This nanobody design run was aimed at the DUF6265 domain-containing protein from Ignavibacteria bacterium.

Target sequence: MAEIIIILAKLLGVWEGIQGSGIYHEEWRRLSNNLLEGRAYMVKKGEIINPENLKIVIEDDEVYYVADVSHNEAPVRFRMTSFSETILVFENPSHDFPQKITYDLAEEGWLKAVIEAEREGKIRKVEFRLKKTD

Starting nanobody, numbered sequentially along the chain: QVQLQESGGGLVQAGGSLRLSCAASGSYNWIAIDGWYRQAPGKQRELLASIWQQGSPNYADSVKDRFTISRDNAKNTVYLQINSLKPEDTAVYYCNSFRLLLTTSGKEYWGQGTQVTVSS

The two are predicted to dock like this:
Amino acid sequence: MAEIIIILAKLLGVWEGIQGSGIYHEEWRRLSNNLLEGRAYMVKKGEIINPENLKIVIEDDEVYYVADVSHNEAPVRFRMTSFSETILVFENPSHDFPQKITYDLAEEGWLKAVIEAEREGKIRKVEFRLKKTD
Amino acid sequence: QVQLQESGGGLVQAGGSLRLSCAASGSYNWIAIDGWYRQAPGKQRELLASIWQQGSPNYADSVKDRFTISRDNAKNTVYLQINSLKPEDTAVYYCNSFRLLLTTSGKEYWGQGTQVTVSS
């Protein structure tokens, strides 16, 4: 547990990066030892687009990445399946896309994220390269 | 909402070429994975080509020498150039787009299809 709390502390802060024609933003703050609260959104032409409310929660000795994208849908949960000093991996094989979220914090000041799933018999990935701005 | 409209199909003689277009309209989607499929009479629908957010195309082995997928991001349009057409290429060609809302959900859209008929 202490090792997980330490790696989760590296995720805290404000992150941004160019993605397509917009700027992707992701923010994380700690509410307790068992709860991180996050937010993600796109900015295009000065407007916030498609915000997601995020959490990382520790429940019953498991760690979950939880995303809530609308009032009328249940949140999507991804279980942490592995971690290291700089890598976090969350999975939900029942989800359409993504099925796997990987955070790589090895490079100081950078968050490299990959979301992926098997689609059409192939692994399909979307990559994010985010710089810490706070 | 995203709506997809194919165009560019038609009747063509064997050995000819066509350029299919798929224009997307509707809501903003910042990450798109676009593709072309076809379905011949009595056959299963098959993936021909796809193109990811950064313009990295992928092709089915059966068509990679003759077909080229491309994207014009300013027009929100995906193209399929289909060359050296054979009677066996006769099918309804569909565009498909998978669009992420942000990171944890997305939606798949299909066009209505455009007929390509290759005469000998």
């Amino acid at each position: 547990m202490a090792e997980i709390i330490i790696i989760l502390a590296k995720l805290l802060g404000v992150w941004e990066g160019i993605q397509g024609s917009g700027i992707y933003h992701e923010e994380w703050r700690r509410l307790s030892n068992n709860l991180l609260e996050g937010r993600a959104y796109m900015v295009k032409k000065g407007e916030i687009i498609n915000p997601e409310n995020l959490k990382i929660v520790i429940e019953d000795d498991e760690v979950y990445y939880v995303a809530d994208v609308s009032h009328n849908e249940a949140p999507v949960r991804f279980r942490m399946t592995s971690f290291s000093e700089t890598i976090l991996v969350f999975e939900n094989p029942s989800h359409d896309f993504p099925q796997k979220i990987t955070y790589d914090l090895a490079e100081e000041g950078w968050l490299k994220a990959v979301i992926e799933a098997e689609r059409e018999g192939k692994i399909r990935k979307v990559e994010f390269r985010l710089k810490k701005t706070d | 909402q995203v709506q997809l409209q194919e165009s560019g199909g038609g009747l063509v003689q064997a050995g000819g070429s066509l350029r299919l277009s798929c224009a997307a309209s509707g809501s903003y989607n910042w990450i798109a994975i676009d593709g072309w499929y076809r379905q011949a009479p009595g056959k299963q629908r098959e993936l021909l080509a796809s193109i990811w957010q950064q313009g990295s195309p992928n092709y089915a082995d059966s068509v990679k020498d003759r077909f080229t997928i491309s994207r014009d991001n300013a027009k929100n349009t995906v193209y399929l150039q289909i060359n050296s057409l054979k009677p066996e290429d006769t099918a309804v060609y569909y565009c498909n787009s998978f669009r992420l809302l942000l990171t944890t959900s997305g939606k798949e859209y299909w066009g209505q299809g455009t007929q390509v008929t290759v005469s000998s």

Everything below, the structures as well as the verdicts on binding, was computed by a model that scores interfaces; nothing was measured in a laboratory.

The first candidate carried three mutations in CDR3: L101M, T103K and G106S. In the starting design, L101 made a backbone H-bond to the target's N50, T103 lay against Y24 and F128 and H-bonded to E52, and G106 only grazed F97. Computed binding went up, so all three mutations were carried forward. M101 kept the backbone bond, while K103 gained a salt bridge with target E26 and an H-bond to Y65. A lysine opposite a glutamate is a likely contributor, though the three changes were not separated.

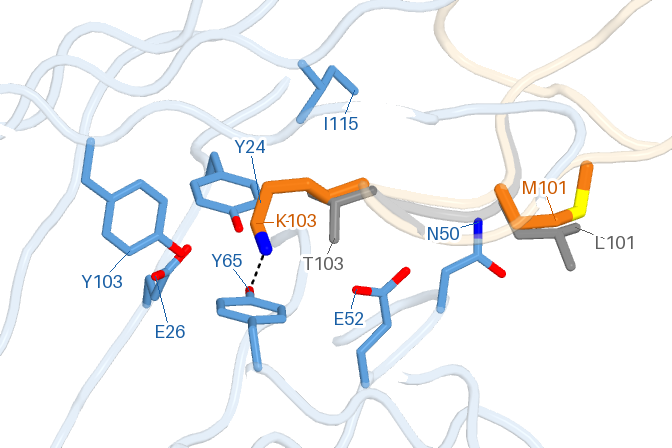
Close-up of T103K and L101M near target residues Y24, E26, N50, E52, Y65, Y103 and I115, with the old side chains in gray, the new ones in orange and the target in blue. Dashes in these pictures mark polar contacts in a single prediction; the discussion ignores those that don't recur across predictions.

The second candidate combined I33V in CDR1 with T104S and S106N in CDR3. I33 rested on target R124, T104 H-bonded to E52 and H95 and touched A67, and S106 brushed D96 and F97. This version was predicted to bind worse, and the incumbent stayed. V33 had only a slight contact with R124, and S104 kept an H-bond to E52 but lost the one to H95. N106 did gain an H-bond to the backbone of F97. Valine's shorter side chain may be part of the cost, but the mutations came together.

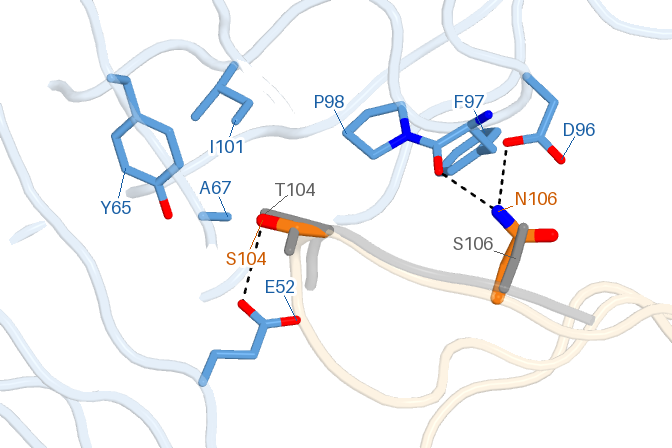
Close-up of T104S and S106N near target residues E52, Y65, A67, D96, F97, P98 and I101.

Next, T104S returned, this time with P57T in CDR2. P57 had no lasting contact with the target, and T104 was still bonded to E52 and H95. The model ranked this candidate higher, and both mutations joined the incumbent. T57 still found no firm partner. S104 kept its bonds to E52 and added one to target Y65, but gave up H95 and A67. With gains and losses so mixed, the contacts do not really explain the improvement.

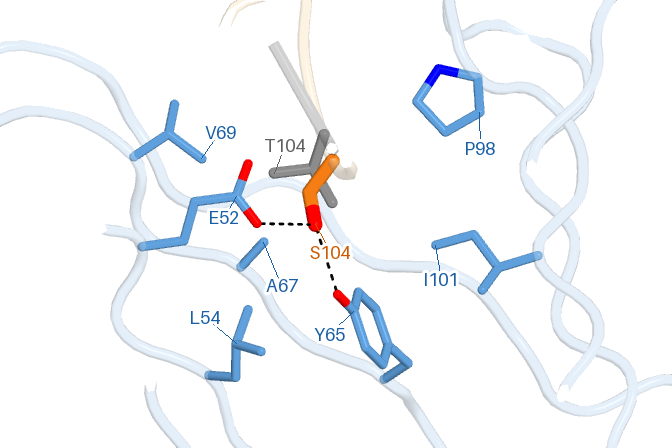
Close-up of T104S near target residues E52, L54, Y65, A67, V69, P98 and I101.

Four mutations followed: I33E in CDR1, Q54D and S56D in CDR2, and F98L in CDR3. I33 leaned on target R119, F98 touched D96, F97 and R119, and Q54 and S56 reached nothing. The modelled interaction got stronger, and all four were kept. E33 formed a salt bridge with R119, and D56 formed salt bridges with K122 and R124. L98 held on to F97 and R119, while D54 stayed idle. Acids facing a basic patch probably helped, although no single mutation can claim the gain.

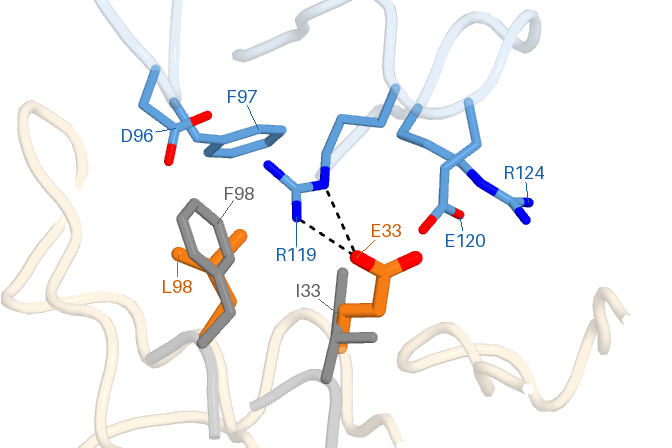
Close-up of F98L and I33E near target residues D96, F97, R119, E120 and R124.

S106D was then tried alone. By now S106 was joined to target F97 by a backbone-to-backbone H-bond and by another from its side chain to F97's backbone. Computed binding went down sharply, and the incumbent held. D106 still lay against F97, but both H-bonds were gone, and their loss is the likeliest reason.

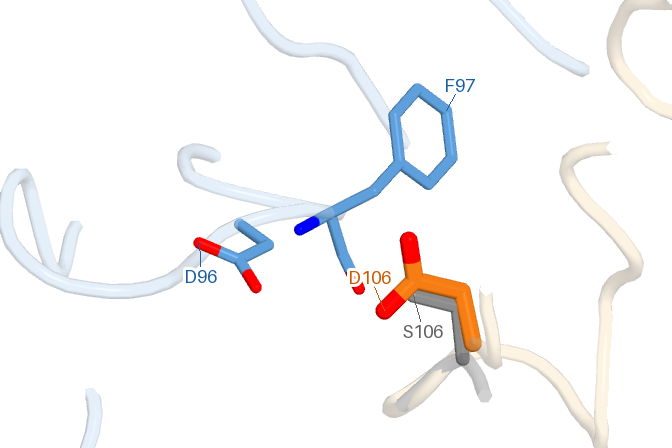
Close-up of S106D near target residues D96 and F97.

The CDR2 pair S50N and T57R came next. S50 touched nothing on the target, and T57 just met K122. Computed binding was essentially unchanged, so neither mutation was adopted. N50 made light contact with target E120 and R124, while R57 had no stable partner. Arginine shares lysine's positive charge, so it probably had little to gain near K122.

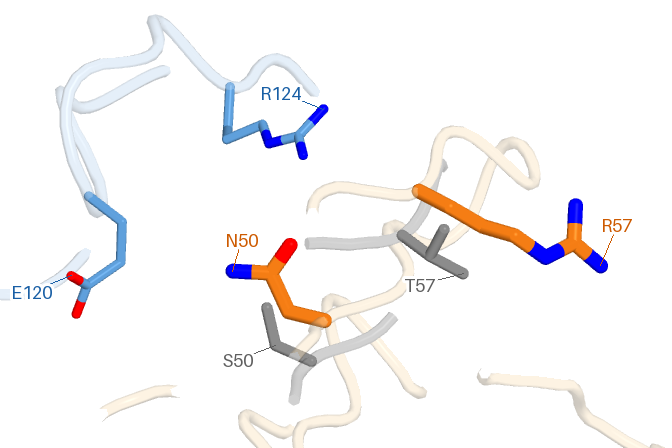
Close-up of S50N and T57R near target residues E120 and R124.

In CDR3, M101H was paired with S106M. M101 offered its backbone H-bond to target N50, and S106 its two H-bonds to F97. The pair was less likely to bind, by the model, and the incumbent remained. H101 kept the backbone bond and added contacts with N50, E52 and V69, but M106 merely touched F97. Methionine's side chain cannot replace serine's H-bond, which may explain some of the loss.

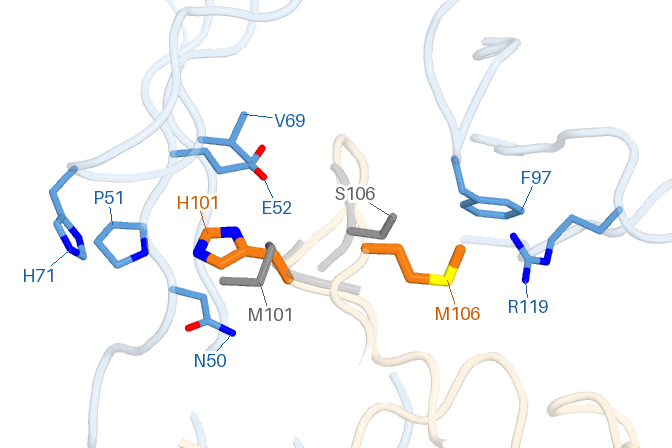
Close-up of M101H and S106M near target residues N50, P51, E52, V69, H71, F97 and R119.

Another candidate joined E33D in CDR1 to L102Y and S104R in CDR3. E33 was paired with target R119, L102 nestled among Y24, A40, Y41, N50 and E52, and S104 H-bonded to E52 and Y65. It ranked far lower, and nothing was carried forward. D33 kept its salt bridge, and R104 even gained two, with E26 and E52. Y102, however, left Y24, A40 and Y41 for P51 and V69. Tyrosine may be too large for leucine's place, though the trial cannot prove that.

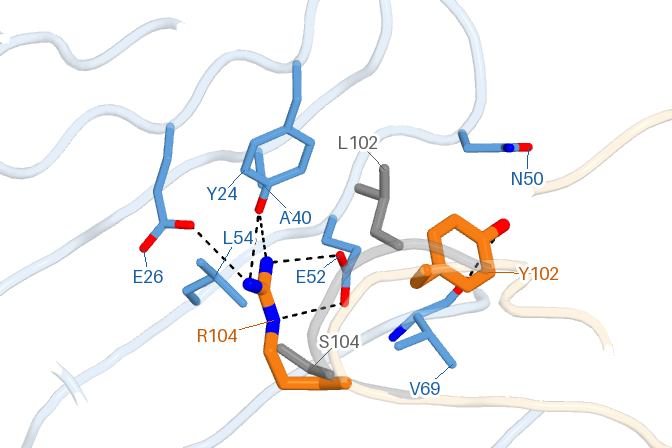
Close-up of S104R and L102Y near target residues Y24, E26, A40, N50, E52, L54 and V69.

D56N, L98I and K103Y were tested together. D56 had its salt bridges with target K122 and R124, L98 rested on F97 and R119, and K103 paired with E26 while H-bonding to Y65 and Y103. The modelled interaction became much weaker, leaving the incumbent in place. N56 only skimmed R124, I98 lost F97, and Y103 H-bonded to Y24 and E26 without a salt bridge. S106 also lost its H-bonds to F97. Removing two well-paired charges is a plausible cause.

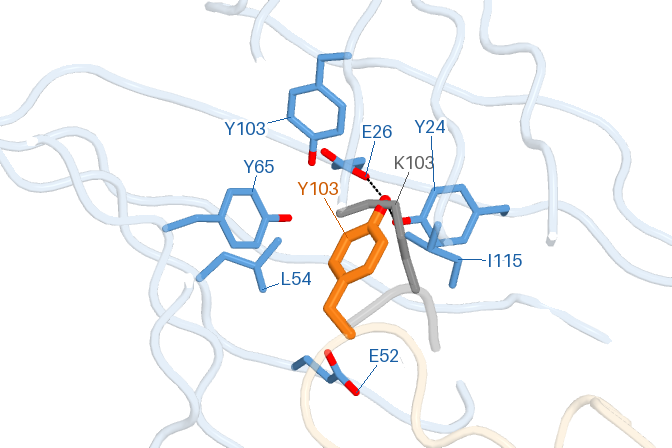
Close-up of K103Y near target residues Y24, E26, E52, L54, Y65, Y103 and I115.

A32L, in CDR1, was a single mutation at a residue with no settled contact on the target. Computed binding rose, and L32 entered the incumbent. The new side chain lay against target F97, and T57 gained a backbone H-bond to K122. L98 gave up F97 in turn. Leucine's larger greasy surface beside an aromatic ring is the probable benefit.

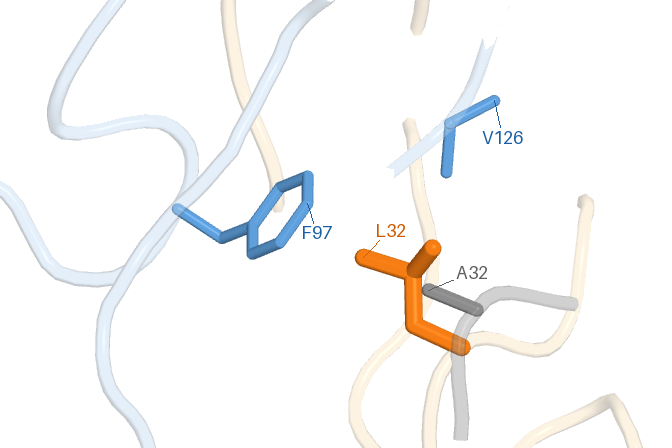
Close-up of A32L near target residues F97 and V126.

The next candidate brought W30N and L32V in CDR1 and L102K in CDR3. W30 covered target Q19, M42 and F128, L32 met F97, and L102 sat against Y24, A40, Y41 and E52. It was predicted to bind far worse, so the incumbent was unchanged. N30 had only faint contacts, whereas V32 touched both F97 and V126. K102 abandoned Y24, A40 and Y41 and H-bonded to the backbone of P51. A charged lysine probably suits leucine's largely greasy surroundings poorly.

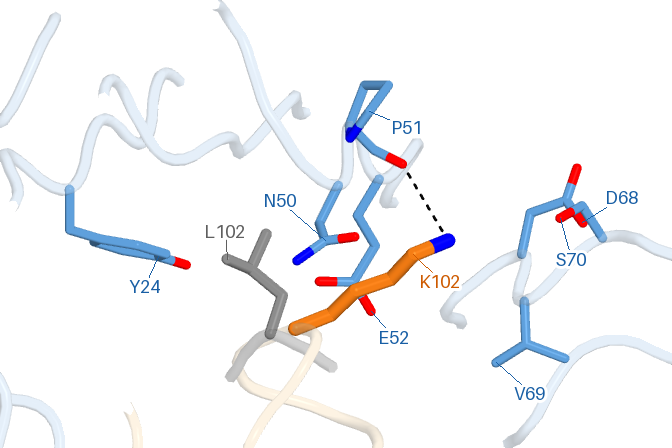
Close-up of L102K near target residues Y24, N50, P51, E52, D68, V69 and S70.

E33K, W52N and L102W spanned all three CDRs. E33 was paired with target R119 despite nearby E120, W52 lay across F97, R119 and R124, and L102 was in its usual place. Computed binding dropped steeply, and the incumbent survived. K33 switched its salt bridge to E120 but now sat near the like-charged R119. N52 kept only R124, and W102 shifted towards N50, P51 and V69. Tryptophan's bulk may be unwelcome at 102, but the other two changes could also have hurt.

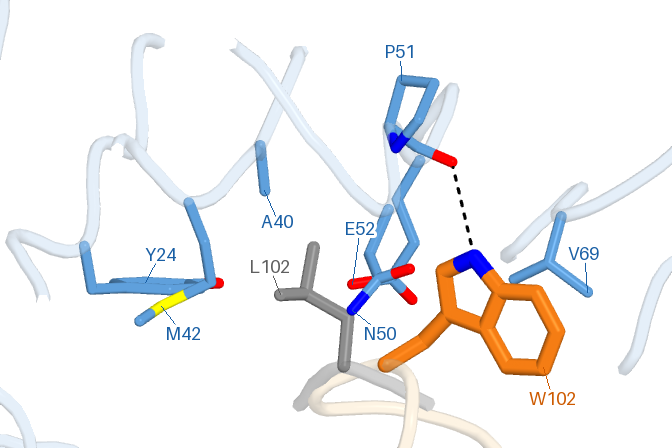
Close-up of L102W near target residues Y24, A40, M42, N50, P51, E52 and V69.

D56G in CDR2 was combined with L100F and S106T in CDR3. D56 held target K122 and R124, L100 touched F97 and I115, and S106 was H-bonded to F97. By the model, this candidate was much less likely to bind, and it was set aside. G56 touched nothing, F100 moved to F128, and T106 kept contact with F97 but neither H-bond. Glycine has no charge to offer the two basic residues, a likely part of the loss.

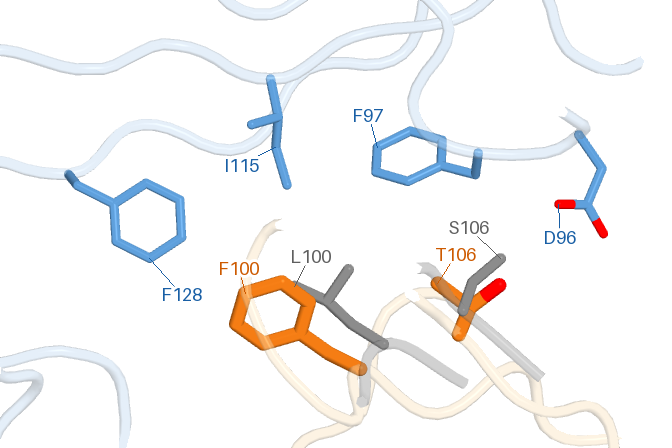
Close-up of L100F and S106T near target residues D96, F97, I115 and F128.

S105G, in CDR3, was tested alone. S105 H-bonded to target E52 and touched V69. The ranking barely moved, and the incumbent kept its serine. G105 lost the H-bond and made only glancing contacts, but K103 gained a backbone H-bond to E52, which may have compensated.

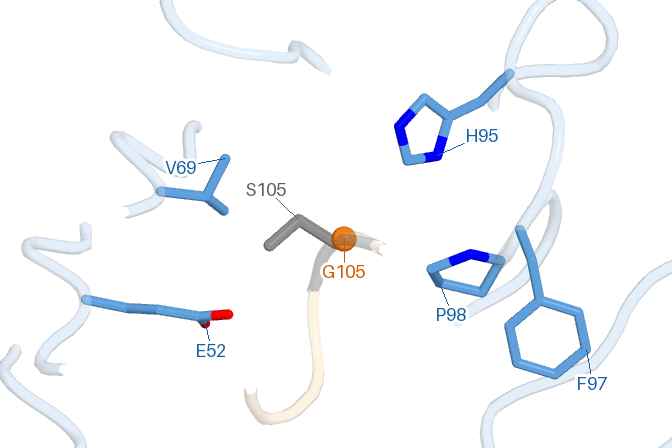
Close-up of S105G near target residues E52, V69, H95, F97 and P98.

Four mutations arrived together: N29F and W30R in CDR1, D56L in CDR2 and E108D in CDR3. N29 lightly touched target N50, W30 covered Q19, M42 and F128, D56 gripped K122 and R124, and E108 sat near the like-charged D96. The candidate ranked lower, and the incumbent stood. F29 took over W30's old partners and added Y24, while R30 H-bonded to Q19. L56 hardly met R124, and D108 still faced D96. Uncharged leucine cannot replace the lost salt bridges, a reasonable suspect among four changes.

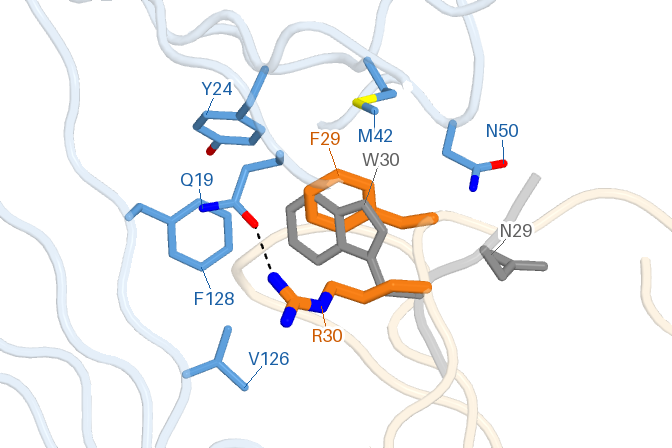
Close-up of N29F and W30R, with the old binder laid onto the new pose, near target residues Q19, Y24, M42, N50, V126 and F128.

The last candidate had Y28R and N29D in CDR1 and E108H in CDR3. Y28 rested on target K44 and I49, N29 brushed N50, and E108 still faced D96. It was predicted to bind better, and all three mutations were adopted. R28 lost its contacts, but D29 formed a salt bridge with K44 and an H-bond to S21, and H108 H-bonded to D96. Better charge matching at 29 and 108 is the likely theme, with the shares unknown.

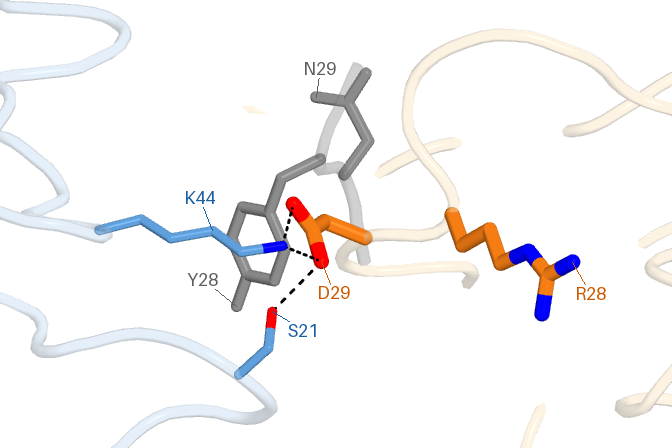
Close-up of N29D and Y28R, with the old binder laid onto the new pose, near target residues S21 and K44.

That last candidate was the best of the run, with computed binding far above the starting design's.

Final nanobody: QVQLQESGGGLVQAGGSLRLSCAASGSRDWILEDGWYRQAPGKQRELLASIWQDGDTNYADSVKDRFTISRDNAKNTVYLQINSLKPEDTAVYYCNSLRLMLKSSSKHYWGQGTQVTVSS

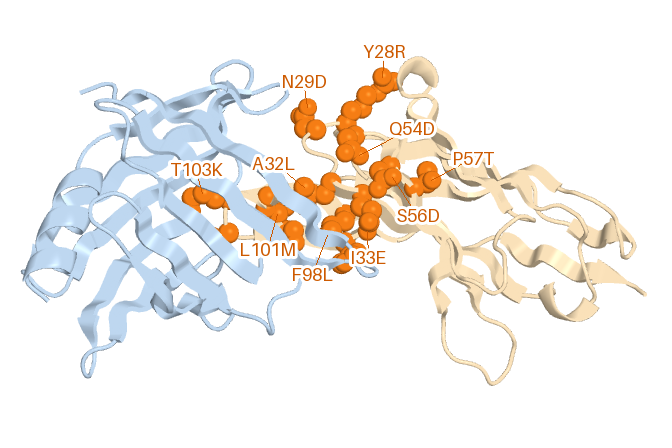
The whole final complex, with the target in pale blue, the binder in pale orange and the side chains that differ from the start as orange spheres.

What the predictions favor for this target is a binder that matches its charges and keeps a few snug contacts. Acids suit the basic patch: E33 facing R119, and D56 facing K122 and R124. Every replacement of D56 lowered the ranking, though always alongside other mutations. D29 opposite K44 looks useful too. On the acidic side, K103 suits E26, and position 108 seems better without an acid near D96.

Leucine is the safest choice at 102: tyrosine, lysine and tryptophan all lost Y24, A40 and Y41, in candidates that fell far. At 32, leucine beat alanine on its own. W30 and W52 provide broad contact surfaces, and the candidates that replaced them did worse, but never through those changes alone.

S106 deserves protection. Aspartate alone was very costly there, and methionine and threonine also lost the H-bonds to F97 in weaker candidates. S105 appears more forgiving, since glycine changed little. The main things to avoid are stripping charge from 56, putting bulk or charge at 102, and trading away S106's bonds for a larger side chain.